# Substitutions in a nanobody designed against a Bacteroides pyrophosphokinase

The target was 2-amino-4-hydroxy-6-hydroxymethyldihydropteridine pyrophosphokinase from an unclassified Bacteroides.

Target sequence (possibly a single domain): MHSCFICIGSNTYSEKNMELARKELQRFFPDIVFGKEVETKPLLFRKNLTPFHNQTGRFHSSQSSEEIKRTCKQIERQAGRMPEDKSKEIVKLDIDLVQYDDFILKPEDMQRPYMKG

Starting nanobody (numbered sequentially, like the target): EVQLVESGGGLVQAGGSLRLSCAASGSISSIFISGWYRQAPGKQRVVVASIFGDGSTYYSNSVKGRFTISRDNAKNTVYLQMNSLKPEDTAVYYCWLYAAGRRFYWGQGTQVTVSS

Computed backbone of the complex, before any changes:
């Protein structure tokens, strides 16, 4: 069994999309425990200053990190991600597997000050 | 914009203690997962401890019971209290944070050397 840690975020239809995420994640990972949902300011967004709603989730799984990422992407697609959303800084739903056992899994596309490797 | 500055590393004898600090510019209350990872020469990076937005924690098996992670939101600082240090704890220790909008940050690292 692997310790799995995810972060859920939305800045668009966030009440609906955060609820969708919780419901689907609980269906796929029945032992999931969610942290408190919080509102945060978008960092380095210029076109869409709508606040994010964010929540953590912790669960255990025998699946590989790649299988879990695929499930997260499936749930993200249910929120209706459109090709133009990224350029408009619309985040209907992001679900990131951030930690898997002793490994930090980071998105390859993130470029920020003080980020290394 | 978030900047991370680690401090508190150094040379210590086995059985000793050190407290690492990671000061973040900006509010860490908008940061969902923060923690420490370490890398020894020739080894891959591994998580030592993590603290999540709800205050819950994770420890790798190699440090469980010896290390304690904590966060002080008023000071924008994450700490790692390291007790009962062993030579195998020798590594560069890096603070890291994960924040809204898929933003991942890490610092330059602080060296911890545990002599026998």
């Amino acid at each position: 069994m692997h310790s799995c840690f995810i972060c859920i975020g939305s800045n668009t239809y966030s009440e609906k999309n955060m609820e969708l995420a919780r419901k689907e994640l609980q269906r796929f990972f029945p032992d999931i425990v969610f942290g408190k949902e919080v509102e945060t300011k978008p960092l380095l967004f210029r076109k869409n200053l709508t606040p994010f709603h964010n929540q953590t989730g912790r669960f255990h799984s025998s699946q590989s990190s790649e299988e879990i990422k695929r499930t997260c992407k499936q749930i993200e697609r249910q929120a209706g991600r459109m090709p133009e959303d990224k350029s408009k800084e619309i985040v209907k739903l992001d679900i990131d597997l951030v930690q898997y056992d002793d490994f930090i899994l980071k998105p390859e596309d993130m470029q920020r000050p003080y980020m290394k490797g | 914009e978030v900047q991370l500055v680690e401090s508190g590393g150094g040379l210590v004898q086995a059985g000793g203690s050190l407290r690492l600090s990671c000061a973040a510019s900006g509010s860490i209350s908008s940061i969902f997962i923060s923690g420490w990872y370490r890398q020894a020469p020739g080894k891959q990076r591994v998580v030592v401890a993590s603290i999540f937005g709800d205050g819950s924690t994770y420890y790798s098996n190699s440090v469980k019971g010896r290390f304690t992670i904590s966060r002080d939101n008023a000071k924008n600082t994450v700490y790692l209290q390291m007790n009962s240090l062993k030579p195998e704890d020798t590594a560069v220790y890096y603070c890291w944070l994960y924040a809204a909008g898929r933003r991942f940050y890490w610092g330059q690292g602080t060296q911890v050397t545990v002599s026998s």

All structures and binding effects were computed rather than measured, and may be mistaken.

## 1. Histidine in place of Arg102

The binder's Arg102, in CDR3, formed salt bridges with target Glu76, Asp94 and Asp96, while lying near the like-charged Arg81. The histidine variant was predicted to match the starting design in binding. His102 made only a hydrogen bond to target Asp96, so the salt bridges appeared dispensable, perhaps because repulsion from Arg81 had offset them. The substitution was not kept.

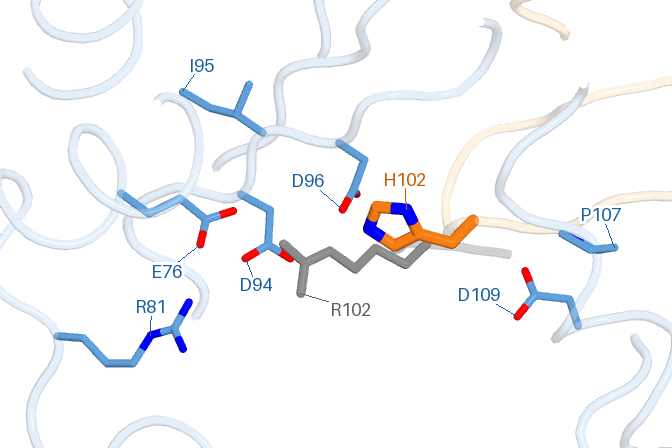
Histidine (orange) in place of binder Arg102 (gray), with target residues including Glu76, Arg81, Asp94 and Asp96 in blue. Dashes in these pictures mark polar contacts in a single prediction; the description keeps to bonds found in a majority of the models.

## 2. Asparagine in place of Arg103

The binder's Arg103, in CDR3, lay against target Leu43, hydrogen-bonded to its backbone and touched the similarly charged Arg112. Once asparagine was introduced, the modelled interaction remained about as strong. Asn103 retained only the Leu43 contact, and relief from repulsion may have balanced the lost hydrogen bond. The starting design remained the best so far.

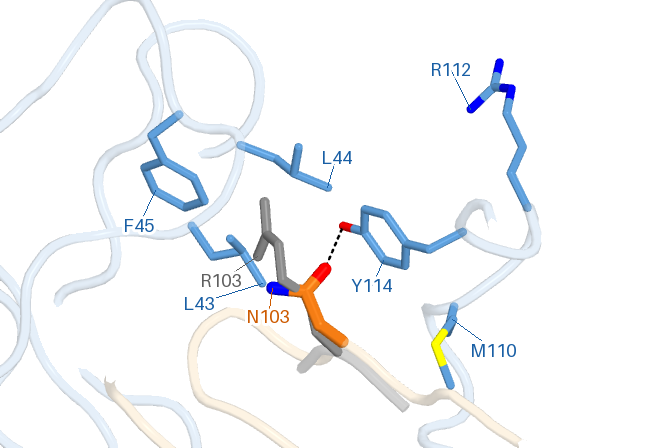
Asparagine in place of binder Arg103, near target Leu43, Leu44 and Arg112.

## 3. Lysine in place of Trp96

The binder's Trp96, in CDR3, rested on target Ile104. Lysine here was predicted to be strongly destabilizing for binding and was discarded. No reliable binding arrangement emerged, leaving no new contacts to interpret. Exchanging a broad aromatic ring for a charge beside a hydrophobic residue was plausibly costly.

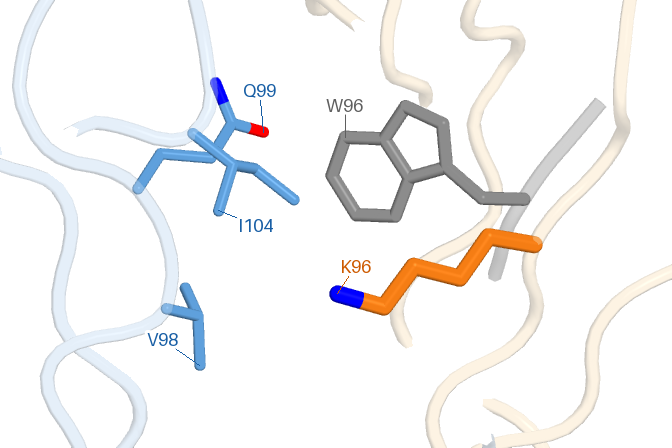
Lysine in place of binder Trp96, with target Val98, Gln99 and Ile104.

## 4. Methionine in place of Arg103

This design returned to the binder arginine that contacted target Leu43 and Arg112. Methionine was expected to strengthen binding, and the variant became the best design so far. Met103 only grazed target Leu43 and Leu44, while binder Phe104 gained contact with target Val98. Because asparagine had also removed the charge without benefit, the gain probably owed something to a nonpolar side chain beside the leucines.

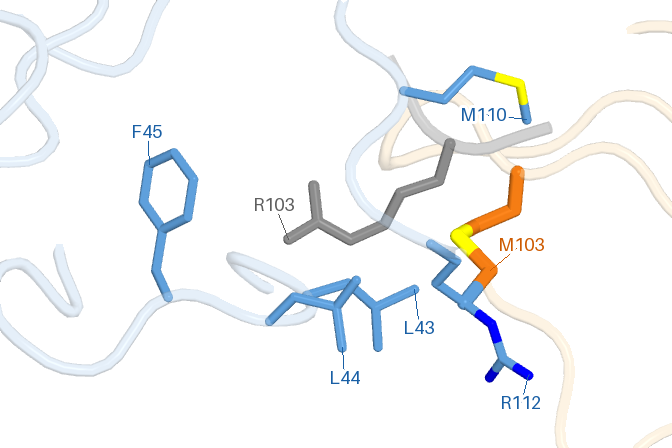
Methionine in place of binder Arg103, near target Leu43, Leu44 and Arg112.

## 5. Asparagine in place of Tyr58

The binder's Tyr58, in CDR2, contacted target Ser3 and Asp101. The asparagine variant was predicted to bind less tightly than the best design so far and was dropped. Asn58 touched target Phe5 instead, suggesting that the shorter side chain could not cover the surface reached by the ring.

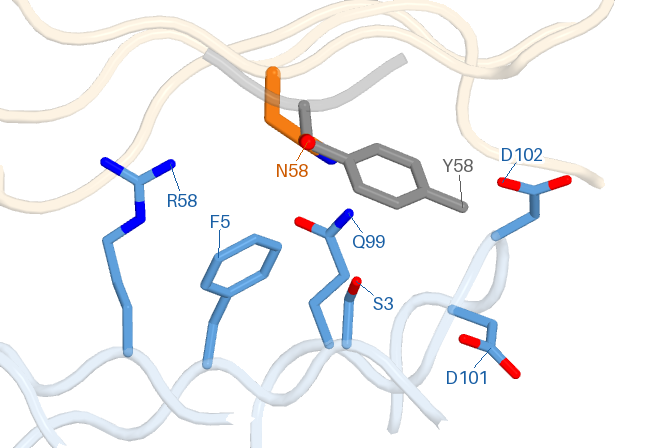
Asparagine in place of binder Tyr58, with target Ser3, Phe5, Asp101 and Asp102.

## 6. Leucine in place of Ser50

The binder's Ser50, in CDR2, hydrogen-bonded to target Gln99. With leucine, the computed result was a loss of binding relative to the best design so far, so serine stayed. Leu50 met target Ile104, but the binder shifted and its framework Val47 lost contact with target Gln99. The new hydrophobic contact apparently did not repay the added bulk and missing hydrogen bond.

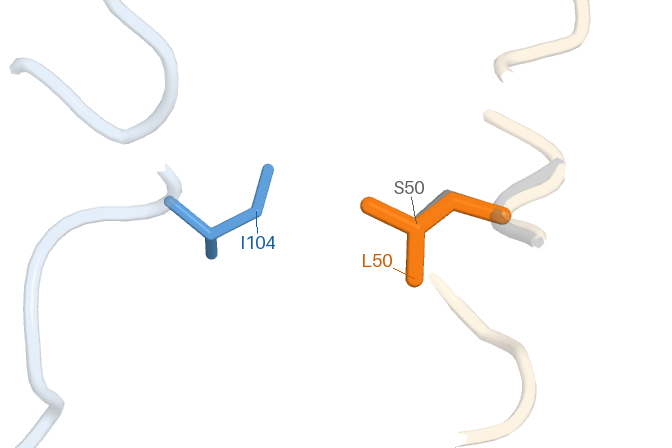
Leucine in place of binder Ser50 beside target Ile104, with the previous binder superimposed on the new pose.

## 7. Leucine in place of Phe52

The binder's Phe52, in CDR2, lay against target Phe5 and Arg58. The binder carrying leucine was predicted to bind on a par with the best design so far. Leu52 preserved both contacts, implying that hydrophobic bulk mattered more than aromaticity here. The substitution was not carried forward.

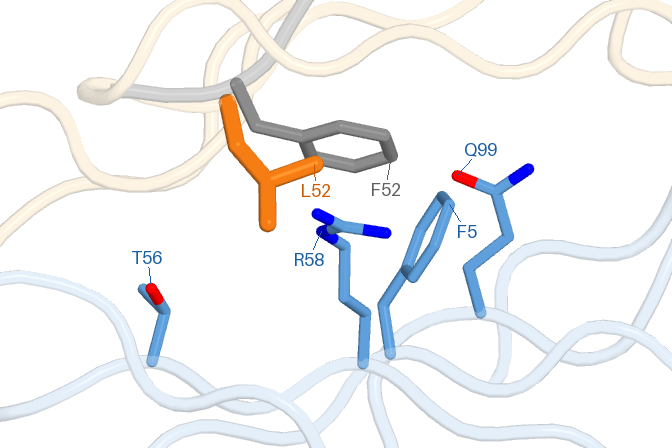
Leucine in place of binder Phe52, with target Phe5, Thr56 and Arg58.

## 8. Tyrosine in place of Phe32

The binder's Phe32, in CDR1, nestled against target Cys7, Val38, Asn54 and Thr56. Once tyrosine was introduced, the predicted interaction weakened, and phenylalanine was retained. In a shifted pose, Tyr32 touched only Cys7 and Asn54, and binder Tyr58 left target Ser3 and Asp101. The added hydroxyl may have fitted poorly against this part of the target's sheet.

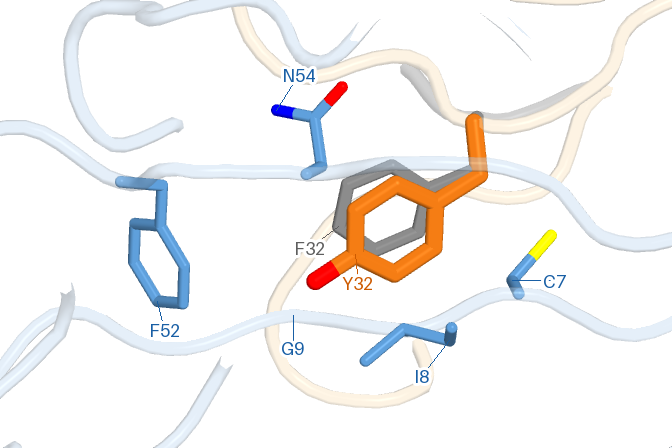
Tyrosine in place of binder Phe32 near target Cys7 and Asn54, with the previous binder superimposed on the new pose.

## 9. Arginine in place of Trp96

The binder tryptophan resting on target Ile104 was substituted again. Arginine was computed to destabilize binding relative to the best design so far and was not adopted. Arg96 merely brushed target Val98, Ile104 and Leu105, and the binder moved, separating its Val47 from Ile104. Together with the lysine result, this suggested that the hydrophobic patch was poorly suited to a flexible, positively charged side chain.

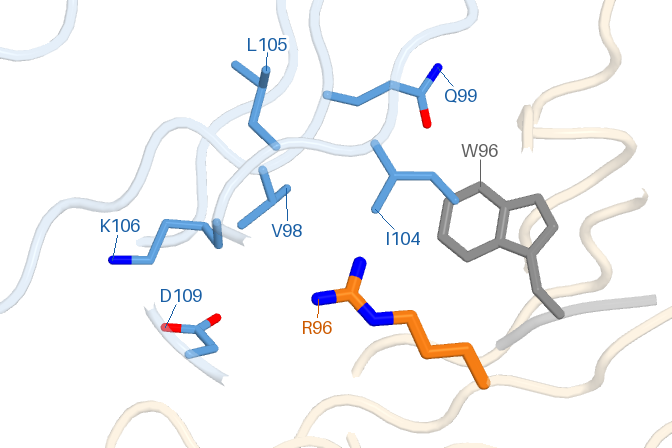
Arginine in place of binder Trp96, with target Val98, Ile104, Leu105 and Lys106.

## 10. Aspartate in place of Ser30

The binder's Ser30, in CDR1, made only glancing contact with target Val38 and Thr40. Aspartate was expected to weaken binding, leaving the best design so far unchanged. Asp30 had no persistent target contact, and so small a difference in contacts did not explain the loss.

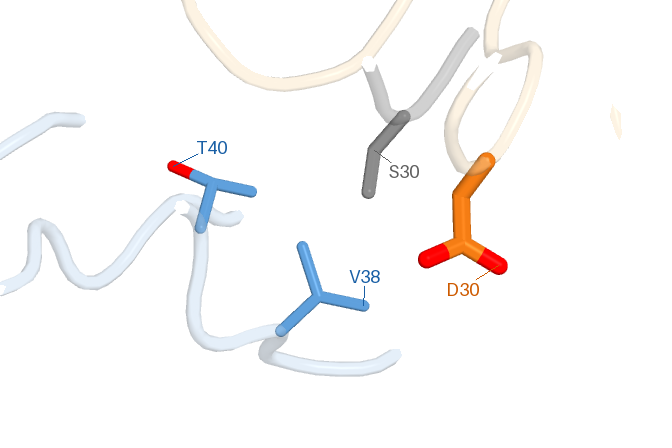
Aspartate in place of binder Ser30, near target Val38 and Thr40.

## 11. Proline in place of Gly101

The binder's Gly101, in CDR3, scarcely reached target Leu43. The proline variant was predicted to bind more tightly than the best design so far and replaced it. Pro101 settled against target Pro42, Leu43 and Phe52, and binder Met103 made firmer contact with target Leu44. The ring probably supplied nonpolar surface that glycine lacked and may also have stiffened the loop.

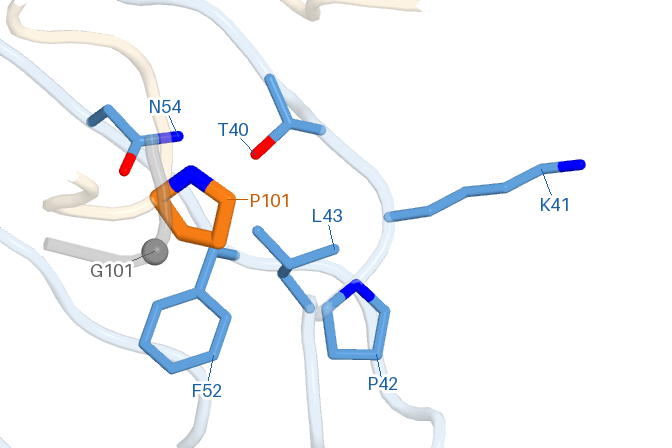
Proline in place of binder Gly101, with target Pro42, Leu43 and Phe52.

## 12. Tryptophan in place of Ser56

The binder's Ser56, in CDR2, hydrogen-bonded to target Arg58. With tryptophan, the computed result was a gain in binding, and this became the best design so far. Trp56 lay against target Phe5 and Arg58. The pose shifted, bringing binder Tyr58 onto Phe5 while binder Phe32 lost much of its contact. An indole can pair with both aromatic and guanidinium groups, which plausibly outweighed the lost hydrogen bond.

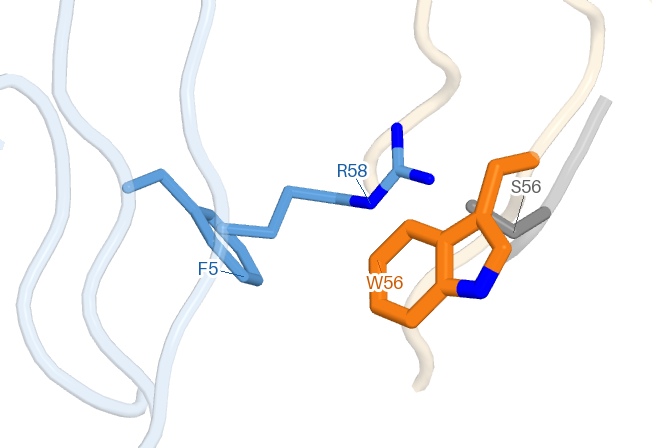
Tryptophan in place of binder Ser56, with target Phe5 and Arg58.

## 13. Proline in place of Tyr105

The binder's Tyr105, in CDR3, leaned on target Tyr114. The binder carrying proline was predicted to bind far more weakly than the best design so far and was set aside. Pro105 found no stable partner, and in the altered pose binder Ala100 and Pro101 left target Thr40 and Leu43, respectively. Besides removing an aromatic contact, proline may have distorted the CDR3 backbone.

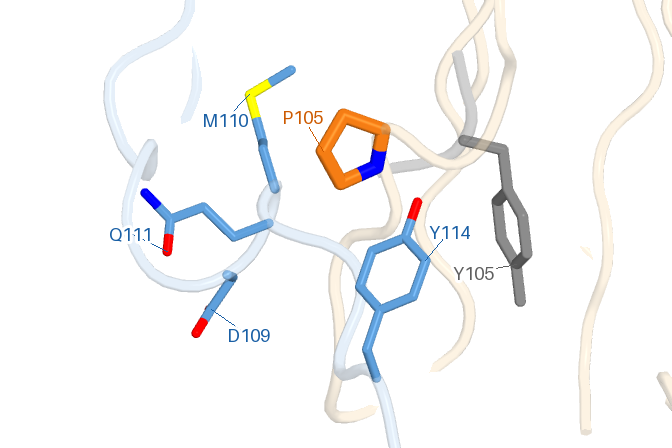
Proline in place of binder Tyr105, near target Met110, Gln111 and Tyr114.

## 14. Leucine in place of Ala100

The binder's Ala100, in CDR3, sat against target Thr40. Once leucine was introduced, modelled binding fell below that of the best design so far, so alanine stayed. Leu100 reached target Cys7 and Asn54, while the binder shifted and its Arg102 lost contact with target Cys7 and Gly9. The larger side chain seemed to crowd out existing contacts.

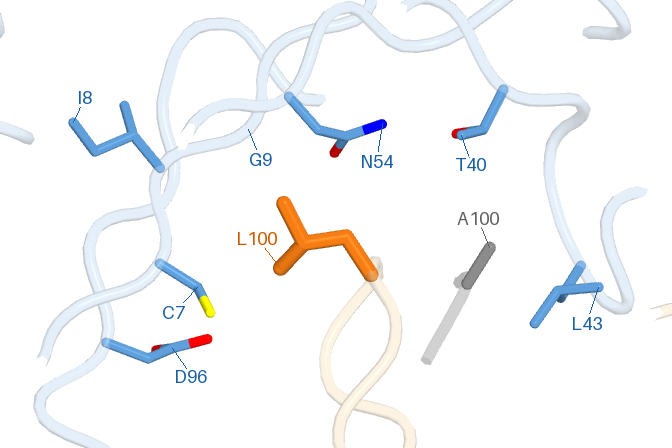
Leucine in place of binder Ala100, with target Cys7, Gly9, Thr40 and Asn54.

## 15. Threonine in place of Phe32

By this stage, the binder's Phe32 rested only on target Asn54. Threonine was predicted to be destabilizing for binding and was not kept. Thr32 skimmed target Cys7, Asn54 and Thr56, and a change of pose drew binder Pro101 off target Leu43. As both tyrosine and threonine had moved the binder, phenylalanine's size and nonpolar character probably helped to seat it.

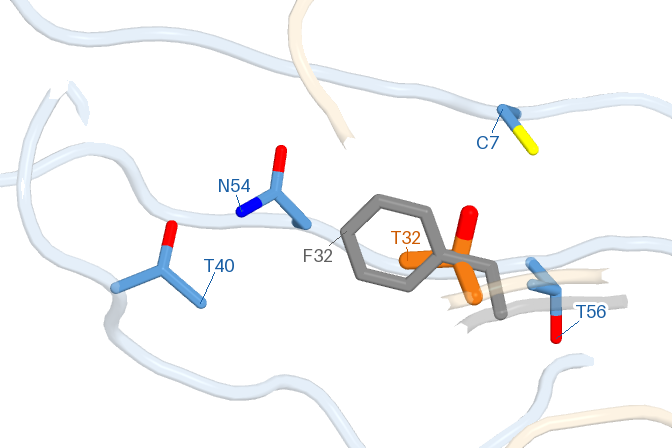
Threonine in place of binder Phe32, with target Cys7, Asn54 and Thr56.

## 16. Serine in place of Ile33

The binder's Ile33, in CDR1, lightly touched target Thr56 and Val98. Serine was expected to weaken binding relative to the best design so far and was not adopted. Ser33 contacted target Phe5, but the pose changed and binder Trp56 and Tyr58 both left that residue. Isoleucine may therefore have supported the neighbouring aromatic contacts despite making little direct contact itself.

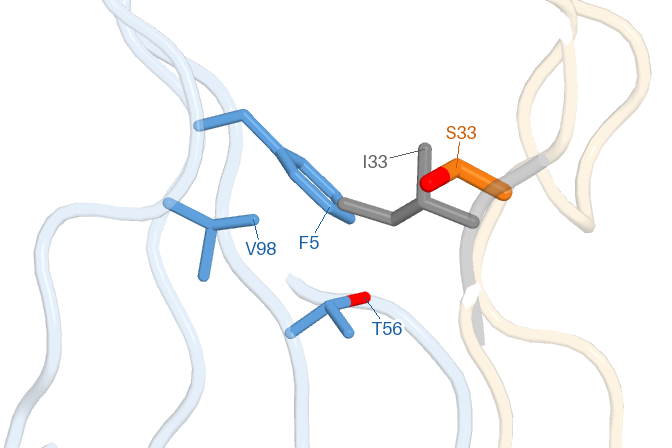
Serine in place of binder Ile33, with target Phe5, Thr56 and Val98.

## Final design and target preferences

The best design overall was design 12, which combined Met103, Pro101 and Trp56. It was predicted to bind far better than the starting nanobody, through a confidently modelled interface.

Final sequence: EVQLVESGGGLVQAGGSLRLSCAASGSISSIFISGWYRQAPGKQRVVVASIFGDGWTYYSNSVKGRFTISRDNAKNTVYLQMNSLKPEDTAVYYCWLYAAPRMFYWGQGTQVTVSS

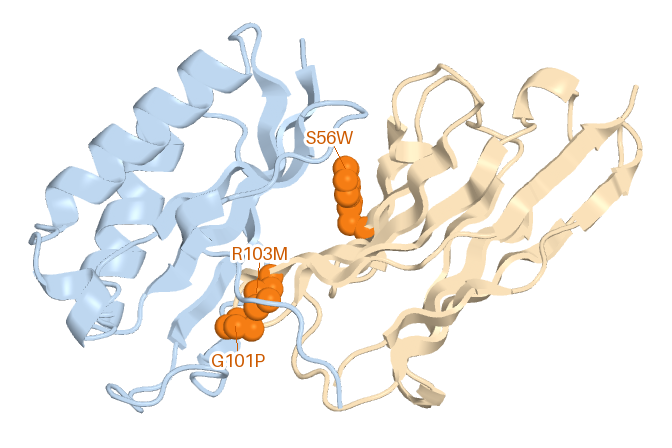
The final complex, with the target in pale blue, the binder in pale orange and the substituted side chains as orange spheres.

The predictions favored nonpolar coverage of the target's strands and adjoining loops. Around target Phe5 and Arg58, they favored tryptophan at binder position 56, tyrosine at 58 and a hydrophobic residue at 52, where leucine also served. Target Leu43 and Leu44 were best matched by binder Pro101 and Met103. Binder Trp96 against target Ile104, Tyr105 against target Tyr114, and Phe32 and Ile33 in CDR1 were all preferred to the alternatives tried.

Small residues were favored at binder positions 50, where serine hydrogen-bonded to target Gln99, and 100, beside target Thr40. Binder Arg102 paired with target Asp94 and Asp96, although histidine had done about as well in the starting design. Binder Val47 and Phe104 also contacted target Ile104 but were never varied.

The predictions disfavored positive charge at binder position 96, proline at 105, leucine at 50 or 100, aspartate at 30, hydroxyl-bearing residues at 32, and small polar residues at 33 or 58.